Designing a minibinder against a bacterial cobalamin-dependent protein

Target sequence: MKSQTLRLVNQLLSGNQDSAWDIVEEALQKGASSLDIYESLLTPAMYYIGTLWEKNIVTVADEHVATTTCDYVLTRYGFYKEMTSESKKEYGKVMLFCLEEEQHFIGLKMVSLLFEEHGFDTRFLGADLPKEAAEVMAKDWQPDIVALSASISYHLDQLPQYVNMLEDLNPKPITLVGGRLIATNHVASTILEKAKQMPSLNELNEWLLRYKKGVDIHVDA

Starting binder sequence: VSERRRRELFAAAAAVFRAAEANGDSDPILLEFLDLLEGFSGDSEEDIERFLEEAEELADRLR

Co-folded model of the target and the binder:
Amino acid sequence: MKSQTLRLVNQLLSGNQDSAWDIVEEALQKGASSLDIYESLLTPAMYYIGTLWEKNIVTVADEHVATTTCDYVLTRYGFYKEMTSESKKEYGKVMLFCLEEEQHFIGLKMVSLLFEEHGFDTRFLGADLPKEAAEVMAKDWQPDIVALSASISYHLDQLPQYVNMLEDLNPKPITLVGGRLIATNHVASTILEKAKQMPSLNELNEWLLRYKKGVDIHVDA
Amino acid sequence: VSERRRRELFAAAAAVFRAAEANGDSDPILLEFLDLLEGFSGDSEEDIERFLEEAEELADRLR
């Protein structure tokens, strides 16, 4: 998987959509699961690209090319999964967005695809969503779960505003928070008494399996 | 890091990626490149020169 990841970094930075997809397809032919694709291939590739950018080896434009190319690959993977599985969207509605000024949406798109694989009806709102817009959509669509993403560079006072807004909704959704914000900010941990932290897709997958058991038990009882 | 040095650093990294793409037996060299990248800070001219030299050596091992 590490050599495939570095080959993928090259294709992402070059904007080579078909070649980047061929690497994902190669992994699928070798029996890779969705979690293998997300956690062992795409996530590390994007982390290495971020490292190259932080170390001033690539430009912001190079990083944008890589992000756009990765977005293509994920979209194509989503269609691949939709065509090869039956999903009745029976486990509820999930609204997903990145907080205002948060532009890094690739991780949340993988979260969205994982929810779809688990039989949820998703609405992916993308990056940089103001609180007021999130509130309007949440009131209108009434999701059962809201998954939001923030990075360590985000202001501490913005996350509580979103979480408190979601807590005040009726019906109240389950709020999930992803990203590195929680691991590196002790103040944010007190806010997470109201929201569930999901530090990885593996932990999210385990949580979803337990959540679905709770739904199945209530239906059977 | 100046714009000229950034372009040199990127060119060196790209050379490793291109050499690895052309050579099916590239995994050990790519792992060495990852170690080089993790150790790179760009805080001094000496650090930049070491990165450029080691990246070129890695790319040459594939040729």
């Amino acid at each position: 998987m590490k050599s495939q990841t570095l080959r993928l970094v090259n294709q992402l930075l070059s904007g080579n959509q078909d070649s980047a997809w061929d690497i994902v397809e190669e992994a699928l032919q070798k029996g890779a699961s969705s979690l293998d694709i997300y956690e062992s291939l795409l996530t590390p590739a994007m982390y290495y690209i971020g490292t190259l950018w932080e170390k001033n080896i690539v430009t912001v434009a190079d990083e944008h090319v890589a992000t756009t190319t990765c977005d293509y690959v994920l979209t194509r993977y989503g269609f691949y999964k939709e065509m090869t599985s039956e999903s009745k969207k029976e486990y509820g509605k999930v609204m997903l967005f990145c907080l205002e000024e948060e532009q890094h949406f690739i991780g949340l798109k993988m979260v969205s695809l994982l929810f779809e694989e688990h039989g949820f009806d998703t609405r992916f709102l993308g990056a940089d969503l103001p609180k007021e817009a999130a509130e309007v959509m949440a009131k209108d669509w009434q999701p059962d779960i809201v998954a939001l993403s923030a990075s360590i560079s985000y202001h501490l006072d913005q996350l509580p505003q979103y979480v408190n807004m979601l807590e005040d909704l009726n019906p109240k959704p389950i709020t999930l928070v992803g990203g590195r914000l929680i691991a590196t900010n002790h103040v944010a941990s007190t806010i997470l008494e109201k929201a569930k932290q999901m530090p990885s897709l593996n932990e999210l997958n385990e949580w979803l399996l337990r959540y679905k058991k709770g739904v199945d038990i209530h239906v059977d009882a | 890091v100046s714009e000229r040095r950034r372009r040199e650093l990127f060119a060196a990294a790209a050379a490793v990626f291109r050499a690895a793409e052309a050579n099916g037996d590239s995994d050990p060299i790519l792992l060495e490149f990852l170690d080089l990248l993790e150790g790179f800070s760009g805080d001094s001219e000496e650090d930049i020169e070491r990165f450029l030299e080691e990246a070129e050596e890695l790319a040459d091992r594939l040729r």

The site combines the target's first helix (including Lys2, Ser3, Leu6, Arg7 and Asn10), a helical stretch bearing Tyr48, Leu52 and Lys55, and the loop from Asn56 to Thr59. The 63-residue binder faces it mainly with helices 1 and 2. All structures and outcomes here are computed, not measured. Each design adds binder mutations to the running best and is compared with it.

1. What happens with Arg6 to Met, Asp27 to Thr and Leu37 to Met? The predicted effect is negative. Originally, Arg6 lies along the target's Asn56, Ile57 and Thr59, Asp27 hydrogen-bonds to target Ser3, and Leu37 meets target Leu52 and Lys55. The variant cannot be placed reliably, and the three mutations cannot be judged separately.

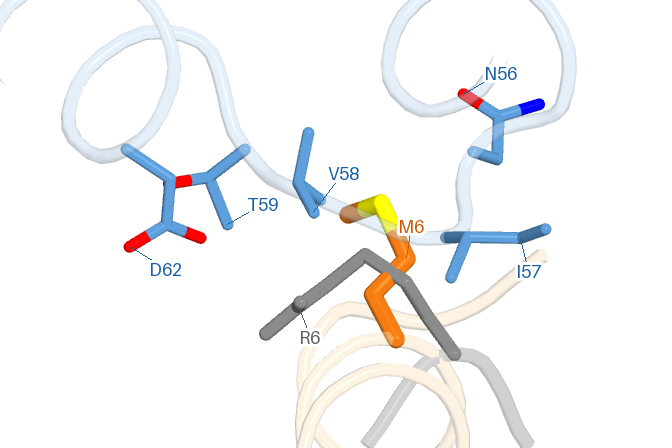
Arg6 to Met near target Asn56, Ile57, Thr59 and Asp62, with the old side chain gray, the new one orange and target residues blue. Throughout, dashed lines are the polar contacts of just the one model drawn; the text follows the consensus of the predictions, so the two can differ.

2. How does Ala14 to Gln, in helix 1, fare? Predicted affinity increases greatly, making this the running best. Alanine has no consistent partner, whereas the longer glutamine hydrogen-bonds to target Asn10, a natural pairing of two amides. Elsewhere, binder Glu38 gains a hydrogen bond to target Tyr47 and Asp27 loses its bond to target Ser3, so a shift in fit may contribute too.

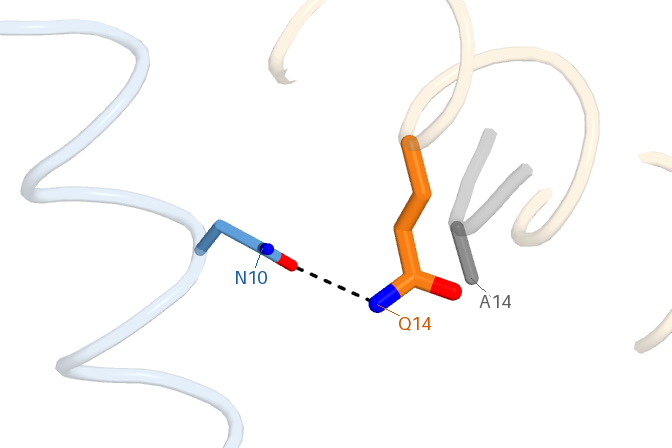
Ala14 to Gln beside target Asn10.

3. What does Glu38 to Leu do in helix 2? It is expected to reduce affinity. The backbone hydrogen bond to target Lys55 survives, but leucine cannot replace the carboxylate's bond to the hydroxyl of target Tyr47. That loss may outweigh a new contact between binder Asp27 and target Lys2.

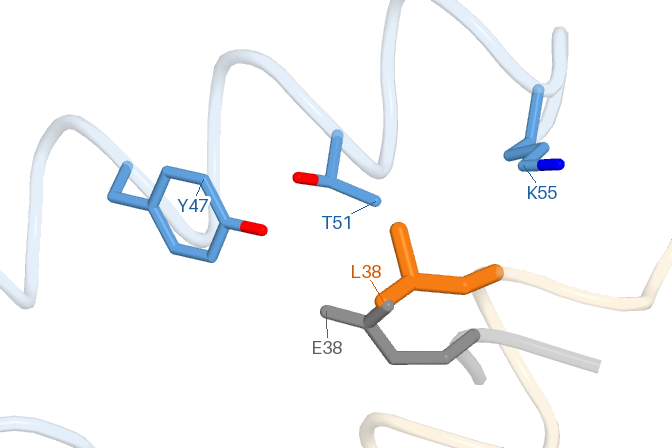
Glu38 to Leu near target Tyr47, Thr51 and Lys55.

4. And Arg6 to Trp, in helix 1? The predicted effect is strongly negative. Besides lying along the target loop, arginine here hydrogen-bonds to the backbone of target Ile57 and forms a salt bridge with target Asp62. With tryptophan, no dependable binding position emerges. A rigid, uncharged ring seems a poor substitute for a flexible chain with a positive tip.

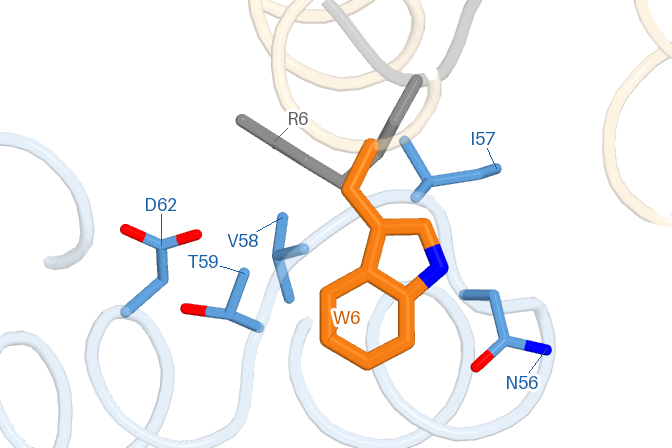
Arg6 to Trp near target Asn56, Ile57, Thr59 and Asp62.

5. What comes of Ser26 to Ala, Leu30 to Ala and Ser41 to Thr? The set is expected to enhance affinity and becomes the running best. In helix 2, Ala30 keeps leucine's contacts with target Ser3 and Leu6 and adds target Lys2. In the loops, Ala26 just grazes target Ser3, while position 41 still has no regular partner. Binder Asp27 now hydrogen-bonds to target Ser3, including its backbone, and Phe33 meets target Leu6. A smaller residue 30 may let the helices settle closer, though no mutation is isolated.

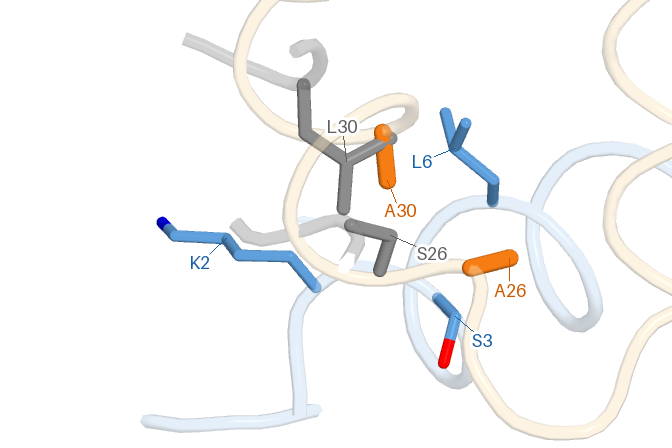
Leu30 to Ala and Ser26 to Ala near target Lys2, Ser3 and Leu6.

6. How do Phe17 to Tyr, Glu21 to His and Leu34 to Tyr fare together? Predicted affinity decreases sharply. Beforehand, Phe17 covers the target's Leu6, Val9 and Asn10, Glu21 hydrogen-bonds to its Asn10 and Gln11, and Leu34 rests against its Leu6 and Tyr48. Afterwards the arrangement is uncertain. Hydroxyls on a greasy patch, extra bulk or the lost carboxylate could each be responsible.

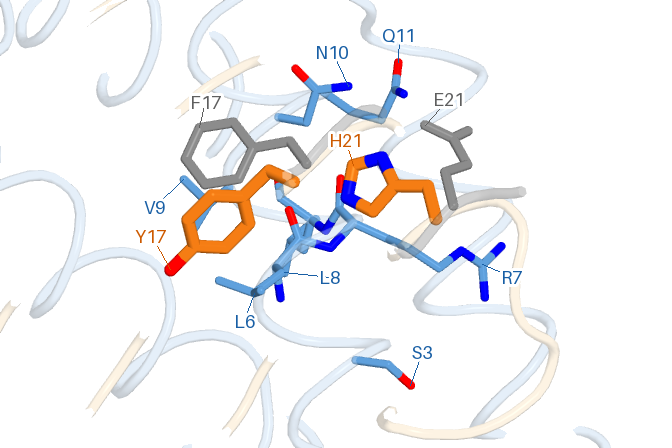
Phe17 to Tyr and Glu21 to His, laid onto the earlier design's pose, near target Leu6, Arg7, Val9, Asn10 and Gln11.

7. What about Arg6 to Leu, Phe17 to Val and Leu31 to Ile? These are expected to hurt badly, and the complex cannot be modelled with confidence. Leucine lacks arginine's hydrogen-bonding tip, and valine offers much less surface than phenylalanine to target Leu6 and Val9. The fate of position 31's contact with target Lys2 is unknown, as is each mutation's share.

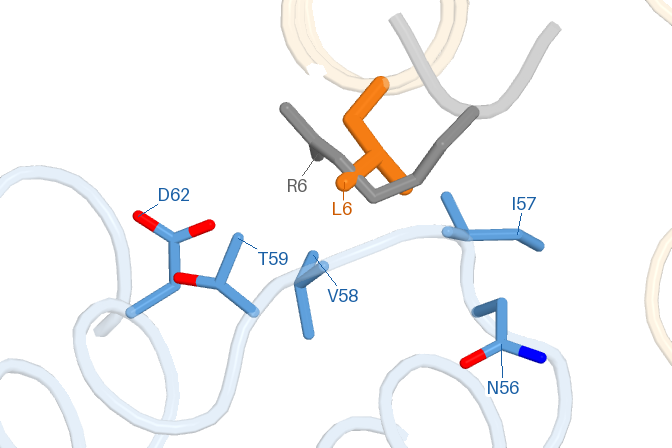
Arg6 to Leu near target Asn56, Ile57, Thr59 and Asp62.

8. What is the effect of Leu9 to Val in helix 1? Predicted affinity decreases. Both side chains touch target Ile57, but binder Phe51 loses that same partner, and Glu38 no longer rests against target Tyr47. Shorter and less suited to a helix, valine may loosen the hydrophobic cluster around the target's isoleucine.

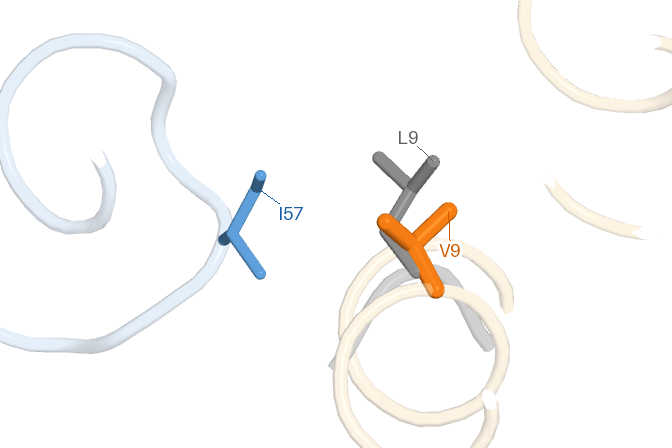
Leu9 to Val beside target Ile57.

9. How does the binder respond to Leu9 to His, Ala30 to Glu and Phe40 to His? The predicted effect is very negative. Both histidines still touch target Ile57, and His9 adds a hydrogen bond to the backbone of target Asn56. However, Glu30 trades target Lys2 and Ser3 for Tyr48, and binder Arg6 loses its hold on target Asn56 and Ile57. Despite other new contacts with the target's first helix, these polar groups probably sit poorly against hydrophobic surfaces.

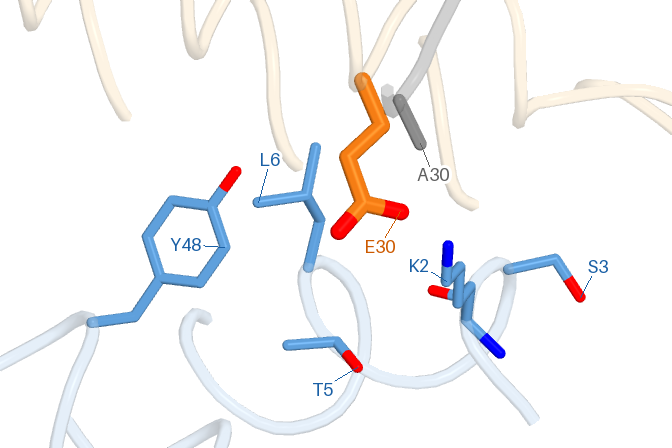
Ala30 to Glu near target Lys2, Ser3, Leu6 and Tyr48.

10. What follows from Val1 to Met, Ala15 to Ser and Glu21 to Asp? Predicted affinity is essentially unchanged. Met1 makes fuller contact with target Asn56, and position 15 stays uninvolved. The shorter Asp21 gives up hydrogen bonds to target Asn10 and Gln11 but forms a salt bridge with target Arg7, so gains and losses may cancel.

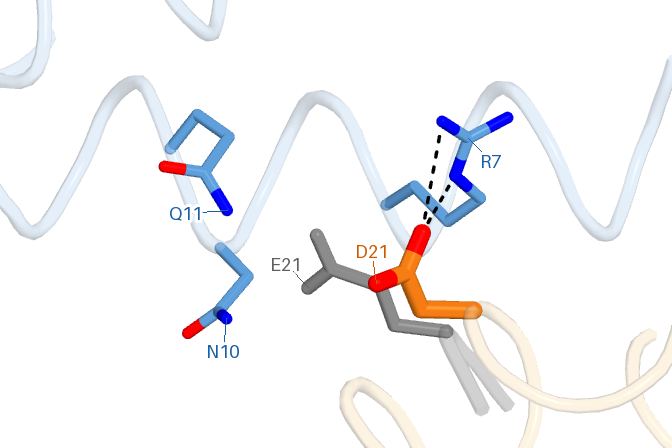
Glu21 to Asp near target Arg7, Asn10 and Gln11.

11. What does Leu31 to Ile do alone? The predicted effect is neutral. Either isomer leans against target Lys2 from helix 2, apparently without needing an exact shape. This points to the mutations at positions 6 and 17 as the likelier trouble in design 7.

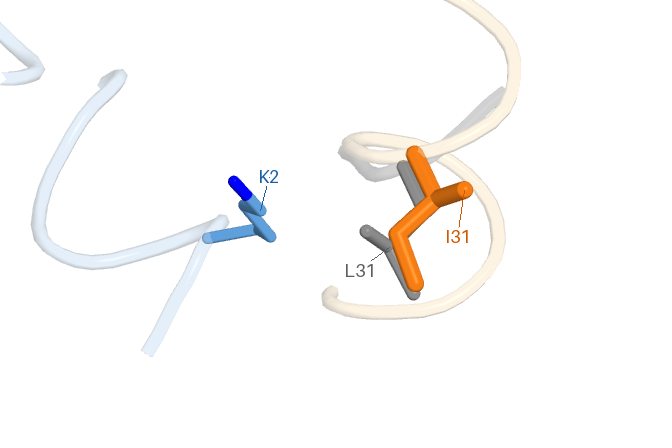
Leu31 to Ile beside target Lys2.

12. How about Phe10 to Tyr, Val16 to Trp and Phe40 to Tyr? The combination is expected to reduce affinity. Tyr10 keeps target Val58 but loses target Leu13 and Ile57. Trp16 engages target Leu6 more than valine does, yet binder Phe33 loses that partner. Tyr40 preserves its contacts, and binder Arg6 gains a salt bridge with target Asp62. The larger rings may disturb the hydrophobic fit, though none is tested alone.

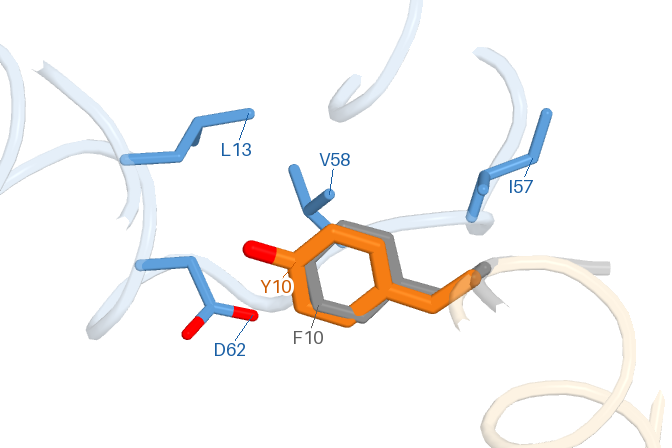
Phe10 to Tyr near target Leu13, Ile57, Val58 and Asp62.

13. What happens with Asp27 to Arg in helix 2? Predicted affinity decreases steeply. Aspartate hydrogen-bonds to the side chain and backbone of target Ser3, while arginine finds no lasting partner. Binder Phe33 and Glu38 also lose contacts. A short acid plausibly suits the start of the target's helix, where exposed backbone NH groups and nearby Lys2 would disfavor a positive charge.

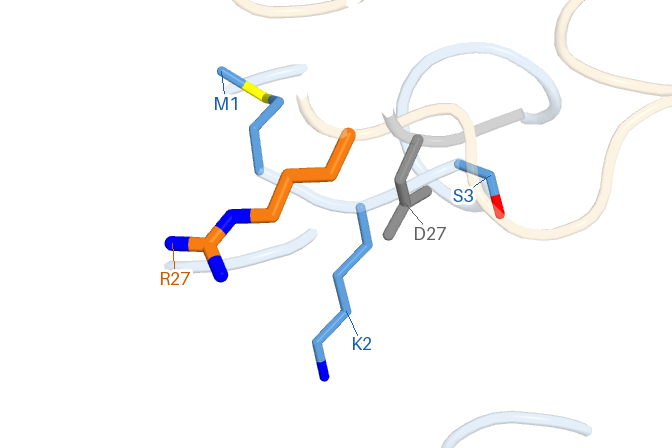
Asp27 to Arg near target Met1, Lys2 and Ser3.

14. What results from Glu38 to Trp, Gly39 to Gln and Phe40 to Ile? They are expected to hurt considerably. In the running best, this end of helix 2 and the following loop hydrogen-bond through their backbone to target Lys55, while Glu38 meets target Tyr47 and Phe40 meets target Ile57. The variant has no trustworthy placement. Added bulk or the loss of glycine's flexibility might distort the turn.

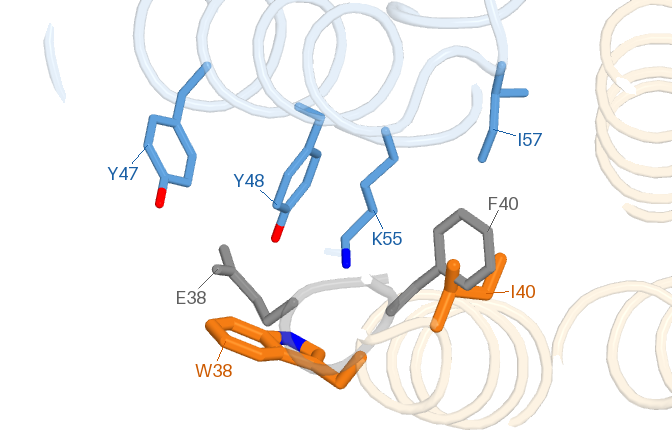
Glu38 to Trp and Phe40 to Ile near target Tyr47, Tyr48, Lys55 and Ile57.

15. How does Ala30 to Gly fare in helix 2? The predicted effect is negative. Alanine nestles among target Lys2, Ser3 and Leu6, whereas glycine makes only a backbone hydrogen bond to target Tyr48. Binder Ala20 picks up target Leu6, but Phe10 loses target Ile57. The methyl group probably both fills a small space and steadies the helix.

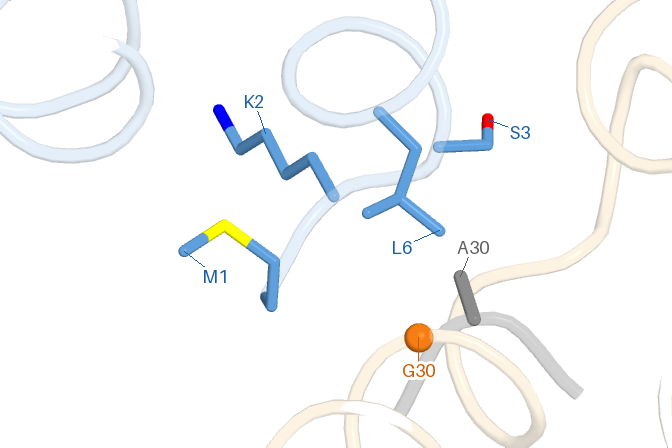
Ala30 to Gly near target Lys2, Ser3 and Leu6.

16. And Asn23 to Gly, at the end of helix 1? Predicted affinity stays about level. Neither residue makes a persistent contact with the target, which fits a position outside the interface.

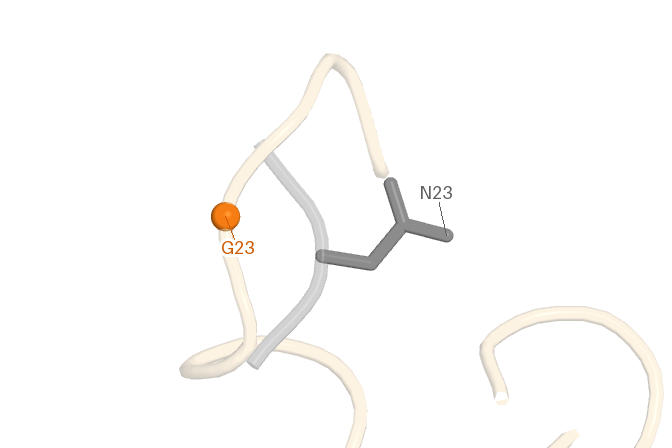
Asn23 to Gly, with no target residue close enough to be drawn.

17. What does Ala20 to Ile do in helix 1? It is expected to help, and becomes the running best. Alanine has no stable contact, but isoleucine reaches target Ser3, Leu6 and Arg7, probably filling a gap with hydrophobic surface. Binder Glu21 trades its bond to target Gln11 for a salt bridge with target Arg7, and Leu34 gains target Lys2. Glu38 lets go of target Tyr47, so that contact appears dispensable here.

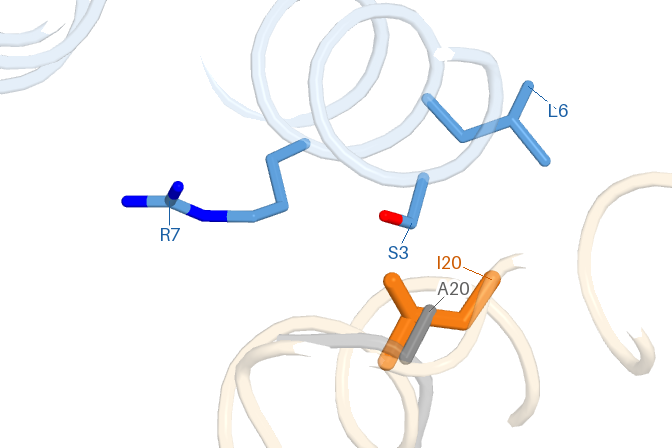
Ala20 to Ile against target Ser3, Leu6 and Arg7.

Design 17 is the best overall, with a confidently modelled interface and a predicted affinity far above the start. It carries Ala14 to Gln, Ala20 to Ile, Ser26 to Ala, Leu30 to Ala and Ser41 to Thr.

Final binder sequence: VSERRRRELFAAAQAVFRAIEANGDADPIALEFLDLLEGFTGDSEEDIERFLEEAEELADRLR

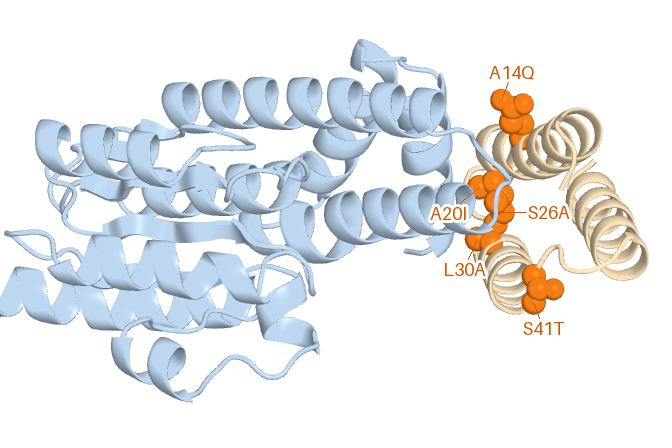
The final complex, with the target pale blue, the binder pale orange and side chains that differ from the start as orange spheres.

The predictions favor hydrophobic cover on two patches. Binder Phe17, Ile20, Ala30, Phe33 and Leu34 surround target Leu6, with a small side chain, though not glycine, preferred at position 30. Binder Leu9, Phe10, Phe40 and Phe51 enclose target Ile57.

Around these patches, the predictions favor Arg6 along the target loop, Asp27 at target Ser3, an acid at position 21 near target Arg7, and the backbone of residues 37, 38 and 40 bonded to target Lys55. Gln14 brings the largest predicted gain, although its bond to target Asn10 does not persist in the final model. Position 23 accepts glycine, and position 31 isoleucine.

The models argue against replacing Arg6, reversing the charge at position 27, shortening Leu9 or making Glu38 hydrophobic. On the weaker evidence of combined mutations, they also disfavor polar groups or larger rings on either hydrophobic patch.